Target, a DUF4325 domain-containing protein from Moraxellaceae: MSIINVANDFSLMPSGRHRSDGSYTGDHFYEILIREIEKVPEDEKIIINFDGVLAAGSSFLEQAFAGLIREKKISKSQFFNKFEIVANEYPEIREKVKRYVSEA

Starting design, a 94-residue minibinder: SEEERARRAALKDDLLERVAAYAVVVISGGGDPAKLEKIREEIREFFRRTGIPREIQRVVFRSLAEMRRAPDRASVIRVHRRLRRAIDRAPFFN

Here is the predicted structure of the unmutated complex.
Amino acid sequence: MSIINVANDFSLMPSGRHRSDGSYTGDHFYEILIREIEKVPEDEKIIINFDGVLAAGSSFLEQAFAGLIREKKISKSQFFNKFEIVANEYPEIREKVKRYVSEA
Amino acid sequence: SEEERARRAALKDDLLERVAAYAVVVISGGGDPAKLEKIREEIREFFRRTGIPREIQRVVFRSLAEMRRAPDRASVIRVHRRLRRAIDRAPFFN
Repeated sequence: MSIINVANDFSLMPSGRHRSDGSYTGDHFYEILIREIEKVPEDEKIIINFDGVLAAGSSFLEQAFAGLIREKKISKSQFFNKFEIVANEYPEIREKVKRYVSEA
Repeated sequence: SEEERARRAALKDDLLERVAAYAVVVISGGGDPAKLEKIREEIREFFRRTGIPREIQRVVFRSLAEMRRAPDRASVIRVHRRLRRAIDRAPFFN
């Protein structure tokens, strides 16, 4: 089982789309997601835990997660089967991710 | 109007990121007074150019001060969460 605790493993406030925007951006996290997809067994889920972050920018979320679909790394169906997004503190984070993936 | 709603949604997102950045410096940046003051002044300038109501401005600055003097990480997070909720609920942004 793979768990990425965003607040502890990446950033307390992931923000921005491209690495030119800062250090903890959507395209940076996208590459982390790709590595986890490659590393984690096919039948095992990847948990992305946002609890503990102070904010997660909309551009960050769109670039990181919709990027998987846009770049054809996985299908929408594969995304929802493979990933579990945990965001109990700020449920709008999970809803934005679902929307961005669905609309990609 | 749809354009005004989109504008205010963008302003809300921008403000939320700015106040989170302040909280991060309190928690992770060692509470560096120069960094905190820089972010605070950037928020003041943001308010000046955007016309966000003074009621919201007062809540924000009061909360920044409360975060700065908070005794621990959990207290900073609690103040920030309360501030975020206040911003989300403000009539100007809805």

The site lay mostly on loops of the target and was met by two binder helices. On helix 1, Ala20, Ala21 and Val24 gathered around target Met13, with Ala20 also touching target Leu54. On helix 4, His80 rested against target Leu54, while Arg81 and Arg84 lay against target Tyr90 and formed salt bridges with target Glu89 and Glu92, respectively. All structures and binding outcomes were computed rather than measured.

In round 1, E17L greatly improved predicted binding. The original glutamate on helix 1 had only grazed target Met13, Ser15 and Gly57, whereas leucine settled against Ser15 and Gly57. Binder Asp13 and Arg84 also gained hydrogen bonds to the backbones of target Ser58 and Leu54, respectively. This uncharged patch probably suited a nonpolar side chain better than a carboxylate, which is costly to strip of water. The variant became the baseline.

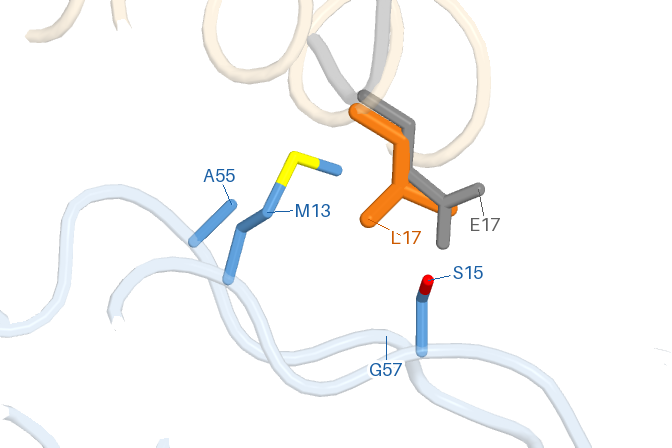
E17L beside target Met13, Ser15, Ala55 and Gly57, with the old side chain in gray, the new one in orange and target residues in blue. Each close-up shows one of several predicted models, with close polar atoms joined by dashes; the discussion ignores those that don't recur across predictions.

With D13E in round 2, the modelled complex appeared more stable than the baseline. Like aspartate, glutamate lay against target Ser58, hydrogen-bonded to its side chain and backbone, and formed a salt bridge with target Lys96. Elsewhere, binder Val24 reached target Leu12, and binder Leu17 eased away from target Ser15. The extra methylene may have let the same polar contacts form with less strain. The swap was kept.

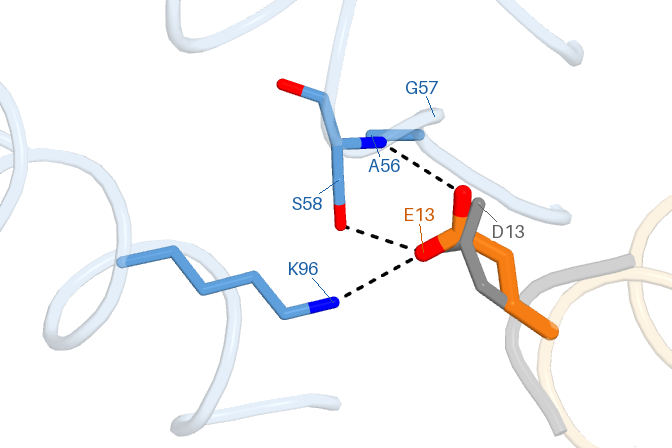
D13E with target Ala56, Gly57, Ser58 and Lys96.

When R81I was introduced in round 3, the prediction was impaired binding. Arginine had leaned on target Glu89 and paired with its charge, but isoleucine found no lasting contact. Binder Arg84 also lost its hydrogen bond to the target Leu54 backbone and its salt bridge with target Glu92, so the cost may have come from disturbing this neighbor. Arg81 was retained.

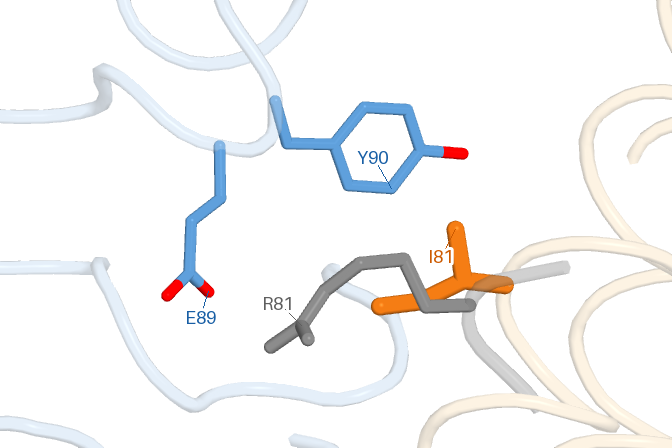
R81I with target Glu89 and Tyr90.

Modelling R81F in round 4 suggested poorer binding to the target. Phenylalanine gave up the salt bridge and only brushed target Glu89. Binder Arg84 gained a hydrogen bond to that residue's backbone but again lost its bonds to target Leu54 and Glu92. Both bulky hydrophobic replacements thus seemed to unsettle Arg84, and the baseline stood.

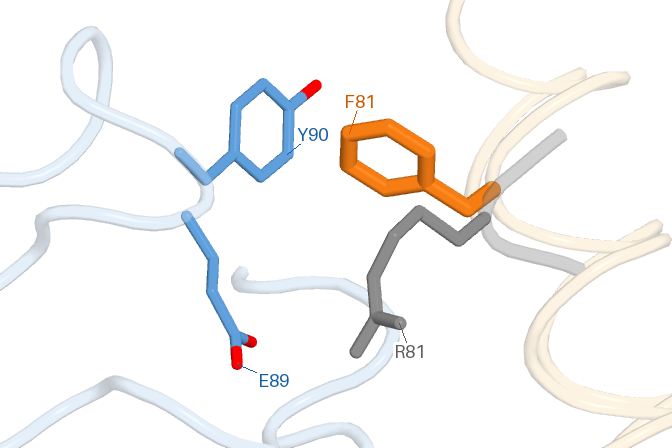
R81F with target Glu89 and Tyr90.

The round 5 variant, L17F, had lower predicted affinity than the baseline. Leucine's firm contact at this stage was target Met13, whereas the ring spread across target Met13, Pro14, Ser15, Ala55, Ala56 and Gly57. The broader contact did not explain the decline, although a rigid ring may have fitted these loops awkwardly. The swap was dropped.

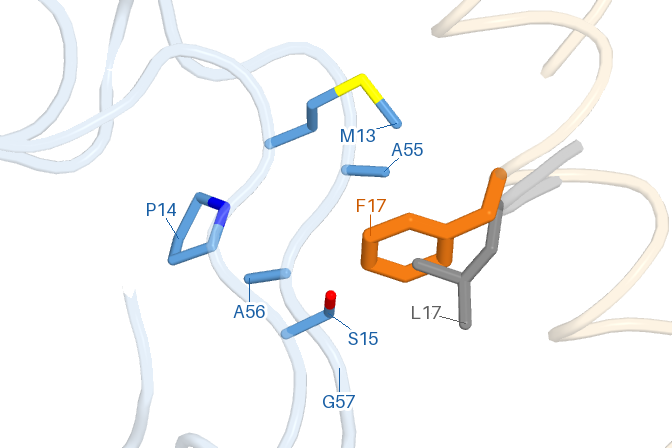
L17F with target Met13, Pro14, Ser15, Ala55, Ala56 and Gly57.

For R44E in round 6, the computed effect on binding was about neutral. Neither arginine nor glutamate at this helix 2 position made a steady contact with the target, which probably explained why reversing the charge mattered so little. The baseline kept Arg44.

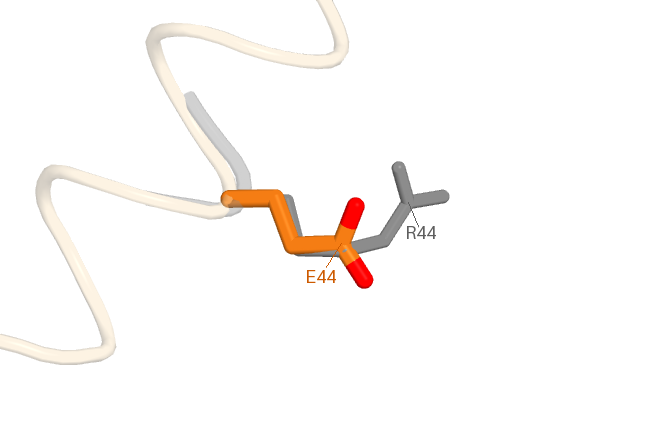
R44E, with no target residue near enough to be drawn.

In round 7, L17K severely weakened predicted binding. Leucine had rested on target Met13, but lysine only skimmed Met13 and Ser15, and binder Glu13 lost its close packing against target Ser58. Side chains of either charge had now fared much worse than leucine, suggesting that the patch favored a nonpolar partner. Leu17 stayed.

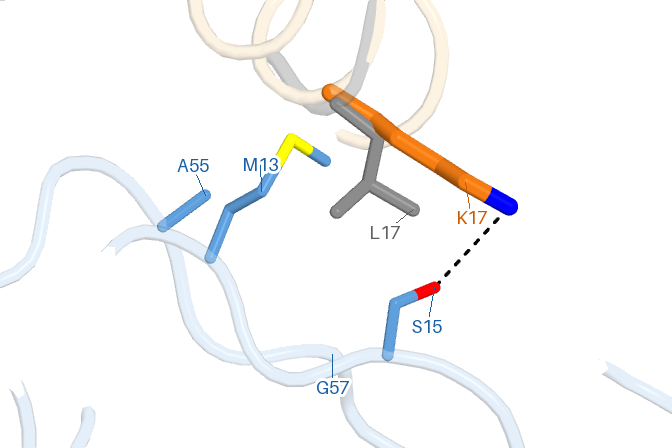
L17K with target Met13, Ser15, Ala55 and Gly57.

Carrying L16V in round 8, the predicted complex appeared more stable than the baseline. Both side chains made only glancing contact with target Ala55, and binder Val24 lost its contact with target Leu12, so the contacts offered no explanation for the gain. The swap joined E17L and D13E in the baseline.

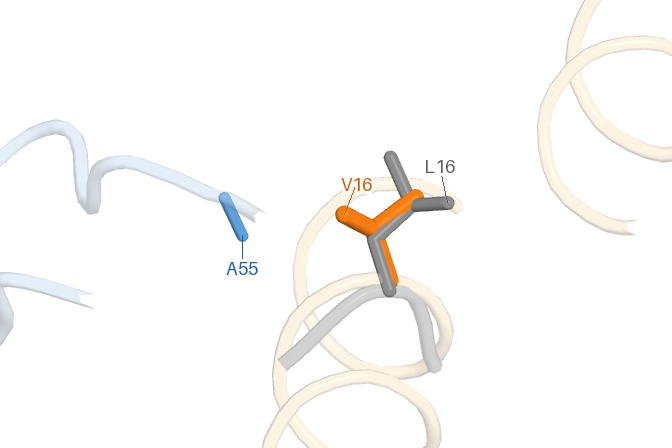
L16V with target Ala55.

Introducing L17I in round 9 impaired computed binding. In the new baseline, leucine lightly touched target Met13, Ser15, Ala55 and Gly57. Isoleucine kept all but Ser15, and binder Arg84 lost its hydrogen bond to the target Leu54 backbone. Since these side chains are isomers, shape apparently mattered as well as hydrophobicity, with branching near the backbone fitting less well. The swap was not kept.

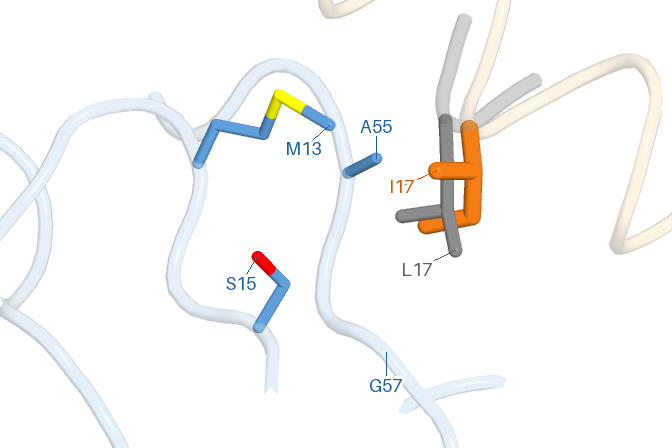
L17I with target Met13, Ser15, Ala55 and Gly57.

The model of A21I in round 10 pointed to poorer binding. Alanine and isoleucine both lay against target Met13, so no lost contact accounted for the result. The larger, branched side chain may have crowded the methionine or suited helix 1 less well. Ala21 remained.

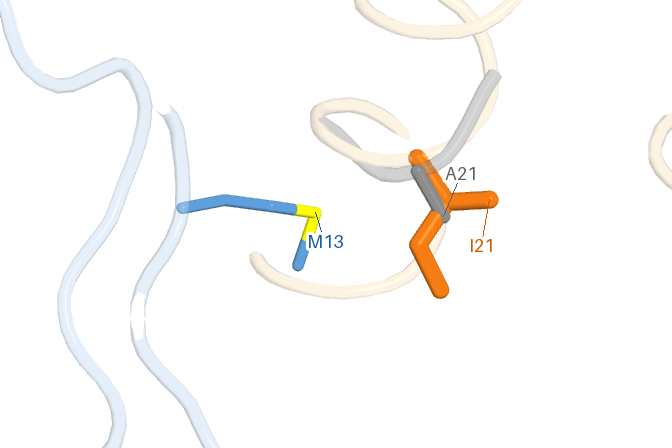
A21I with target Met13.

For variant A20M in round 11, predicted affinity fell far below the baseline. Alanine had nestled against target Met13 and Leu54, but with methionine the binder could not be placed reliably on the target. There was probably too little room for a long side chain, and the swap was rejected.

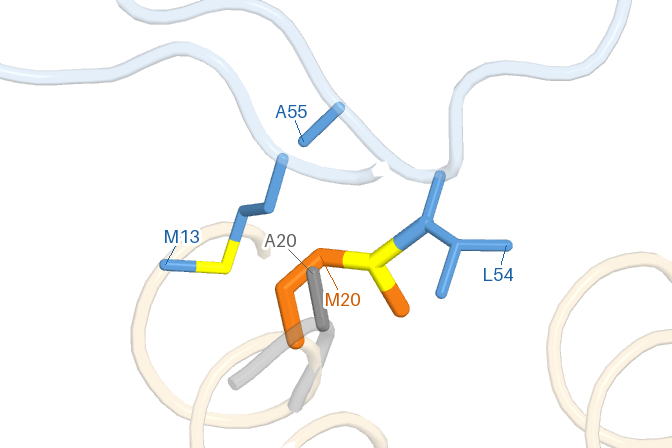
A20M with target Met13, Leu54 and Ala55.

The computed verdict on R89N in round 12 was essentially neutral. This helix 4 position had no lasting target contact before or after the swap. Binder Val24 regained target Leu12 and binder Arg81 packed less closely on target Glu89, with little apparent net effect. The baseline was unchanged.

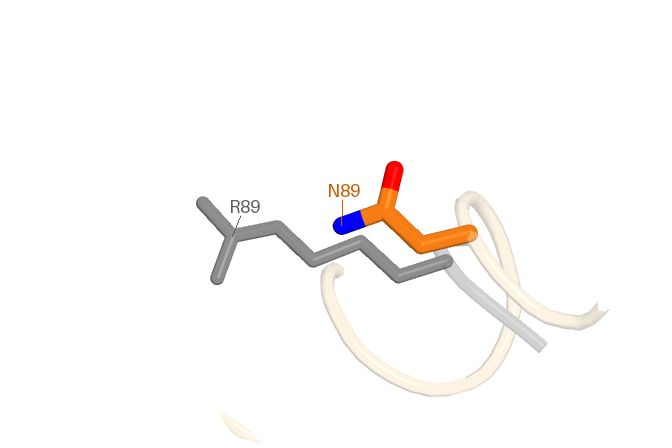
R89N, with no target residue close enough to be shown.

In round 13, A20N sharply weakened predicted binding. Alanine's fit against target Met13 and Leu54 again gave way to a complex with no dependable arrangement. Because a polar and a nonpolar replacement had both fared badly, added size was the likeliest shared cause. Ala20 was kept.

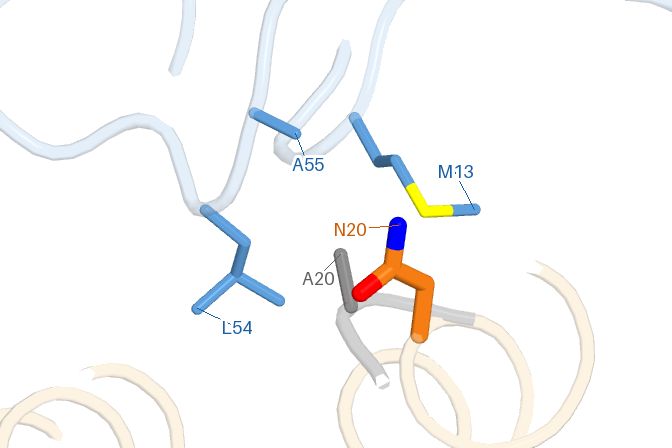
A20N with target Met13, Leu54 and Ala55.

With A21S in round 14, the modelled complex appeared about as stable as the baseline. Serine preserved alanine's contact with target Met13. Set beside the isoleucine result, this suggested that the position tolerated a hydroxyl as long as the side chain stayed small. The swap was not carried forward.

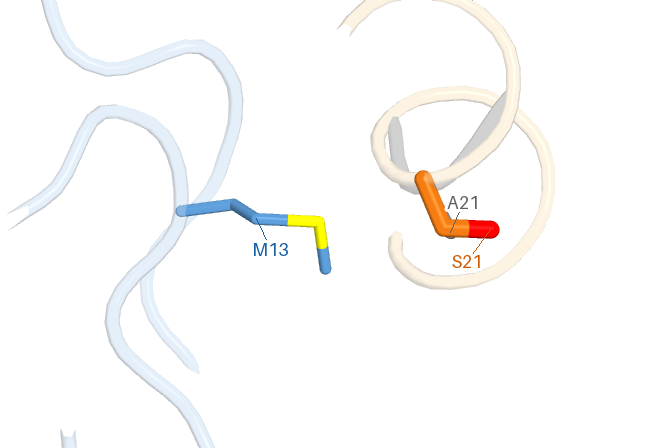
A21S with target Met13.

When I27M was introduced in round 15, the prediction was little change in binding. Isoleucine on helix 1 had pressed against target Leu12, whereas methionine made light contact with both Leu12 and target Leu54. The position seemed to accept either hydrophobic shape, and Ile27 stayed.

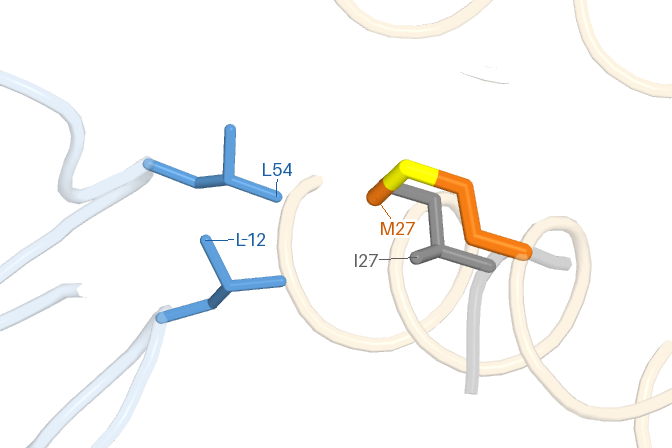
I27M with target Leu12 and Leu54.

Modelling A23L in round 16 suggested much poorer binding. Alanine had scarcely reached target Leu54, and leucine made full contact with it, while binder Arg81 lost its packing against target Glu89. The added bulk on helix 1 may have shifted how the binder sat, though the contacts did not explain so large a decline. The swap was discarded.

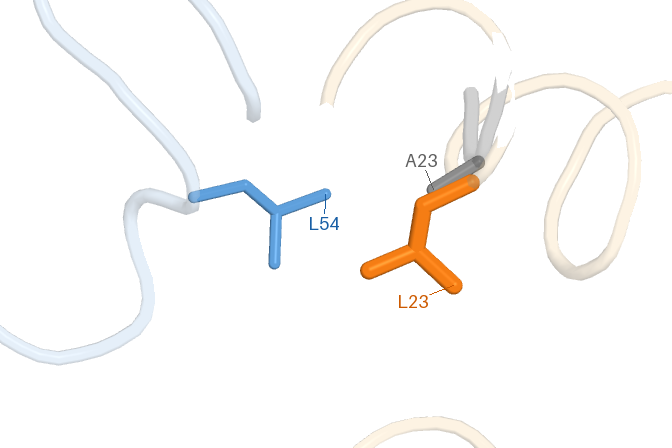
A23L with target Leu54.

Variant D88M in round 17 had lower predicted affinity than the baseline. This helix 4 aspartate had been near the like charge of target Glu92 in the starting design, but had no steady target contact in the baseline. Methionine only grazed Glu92, and binder Ile27 lost contact with target Leu12. Removing the acid thus brought no evident relief, and Asp88 was retained.

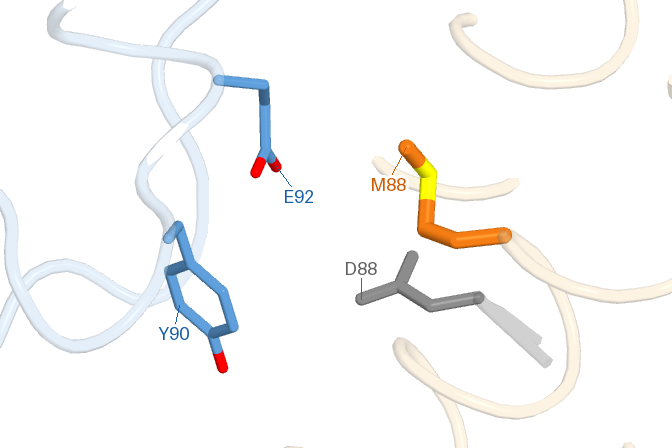
D88M with target Tyr90 and Glu92.

For R81G in round 18, the computed effect on binding was roughly neutral. Glycine gave up the packing and salt bridge with target Glu89 and only brushed target Tyr90. Unlike isoleucine and phenylalanine, however, it left the contacts of binder Arg84 intact, suggesting that these mattered more than the Glu89 salt bridge. The baseline kept Arg81.

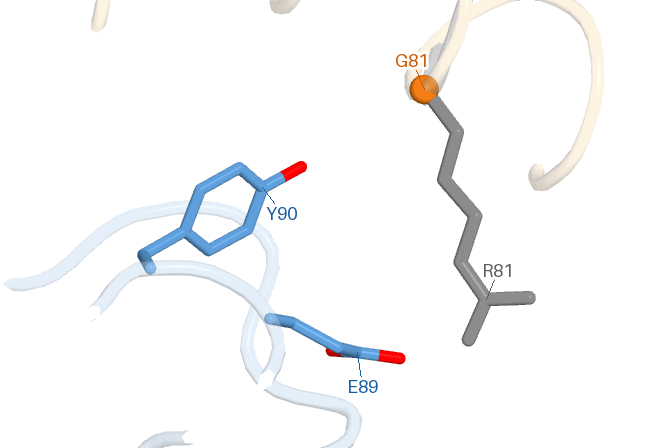
R81G with target Glu89 and Tyr90.

In round 19, V16E had no clear effect on predicted binding. Glutamate, like valine, made only slight contact with target Ala55. Binder His80 gained a hydrogen bond to target Tyr90, and binder Val24 replaced Ile27 against target Leu12. Position 16 was probably peripheral enough to tolerate a charge. The swap was not adopted.

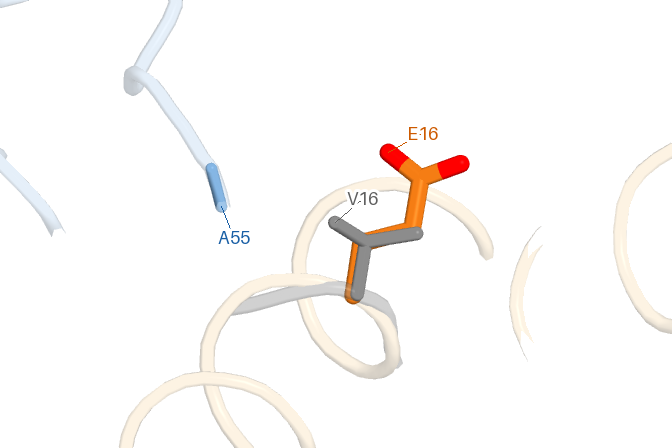
V16E with target Ala55.

The best design carried D13E, L16V and E17L, had a confidently modelled interface, and was predicted to bind far better than the start: SEEERARRAALKEDLVLRVAAYAVVVISGGGDPAKLEKIREEIREFFRRTGIPREIQRVVFRSLAEMRRAPDRASVIRVHRRLRRAIDRAPFFN

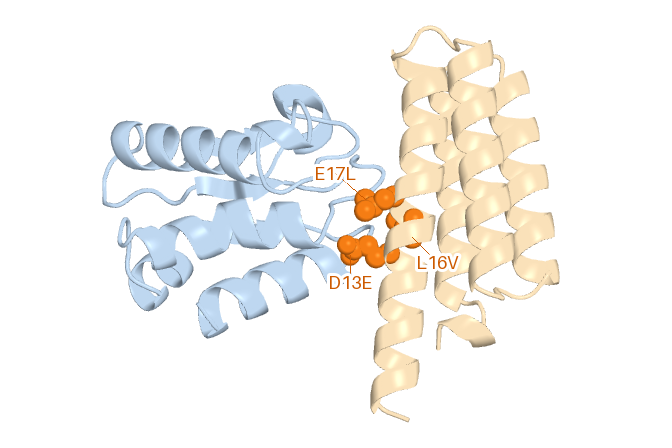
The final complex, with the target in pale blue, the binder in pale orange and the side chains changed by D13E, L16V and E17L as orange spheres.

Overall, the predictions favored a binder whose helix 1 lay close against target Met13 and Leu54. They favored leucine at binder position 17 over charged, aromatic or beta-branched alternatives, and glutamate at 13 to engage target Ser58 and Lys96. Small side chains were preferred along the same helix: alanine at 20 and 23, and alanine or serine at 21. Binder Val24 and Ile27 extended the hydrophobic contact over target Met13 and Leu12, while valine or glutamate served about equally at 16.

On helix 4, the favored arrangement placed His80 against target Leu54 and let Arg84 link the target's Leu54 backbone, Tyr90 and Glu92. Binder position 81 could do without its salt bridge but fared worse with bulky hydrophobic residues, and aspartate was preferred to methionine at 88. The predictions weighed most heavily against a charge at binder position 17 and added bulk at 20 or 23.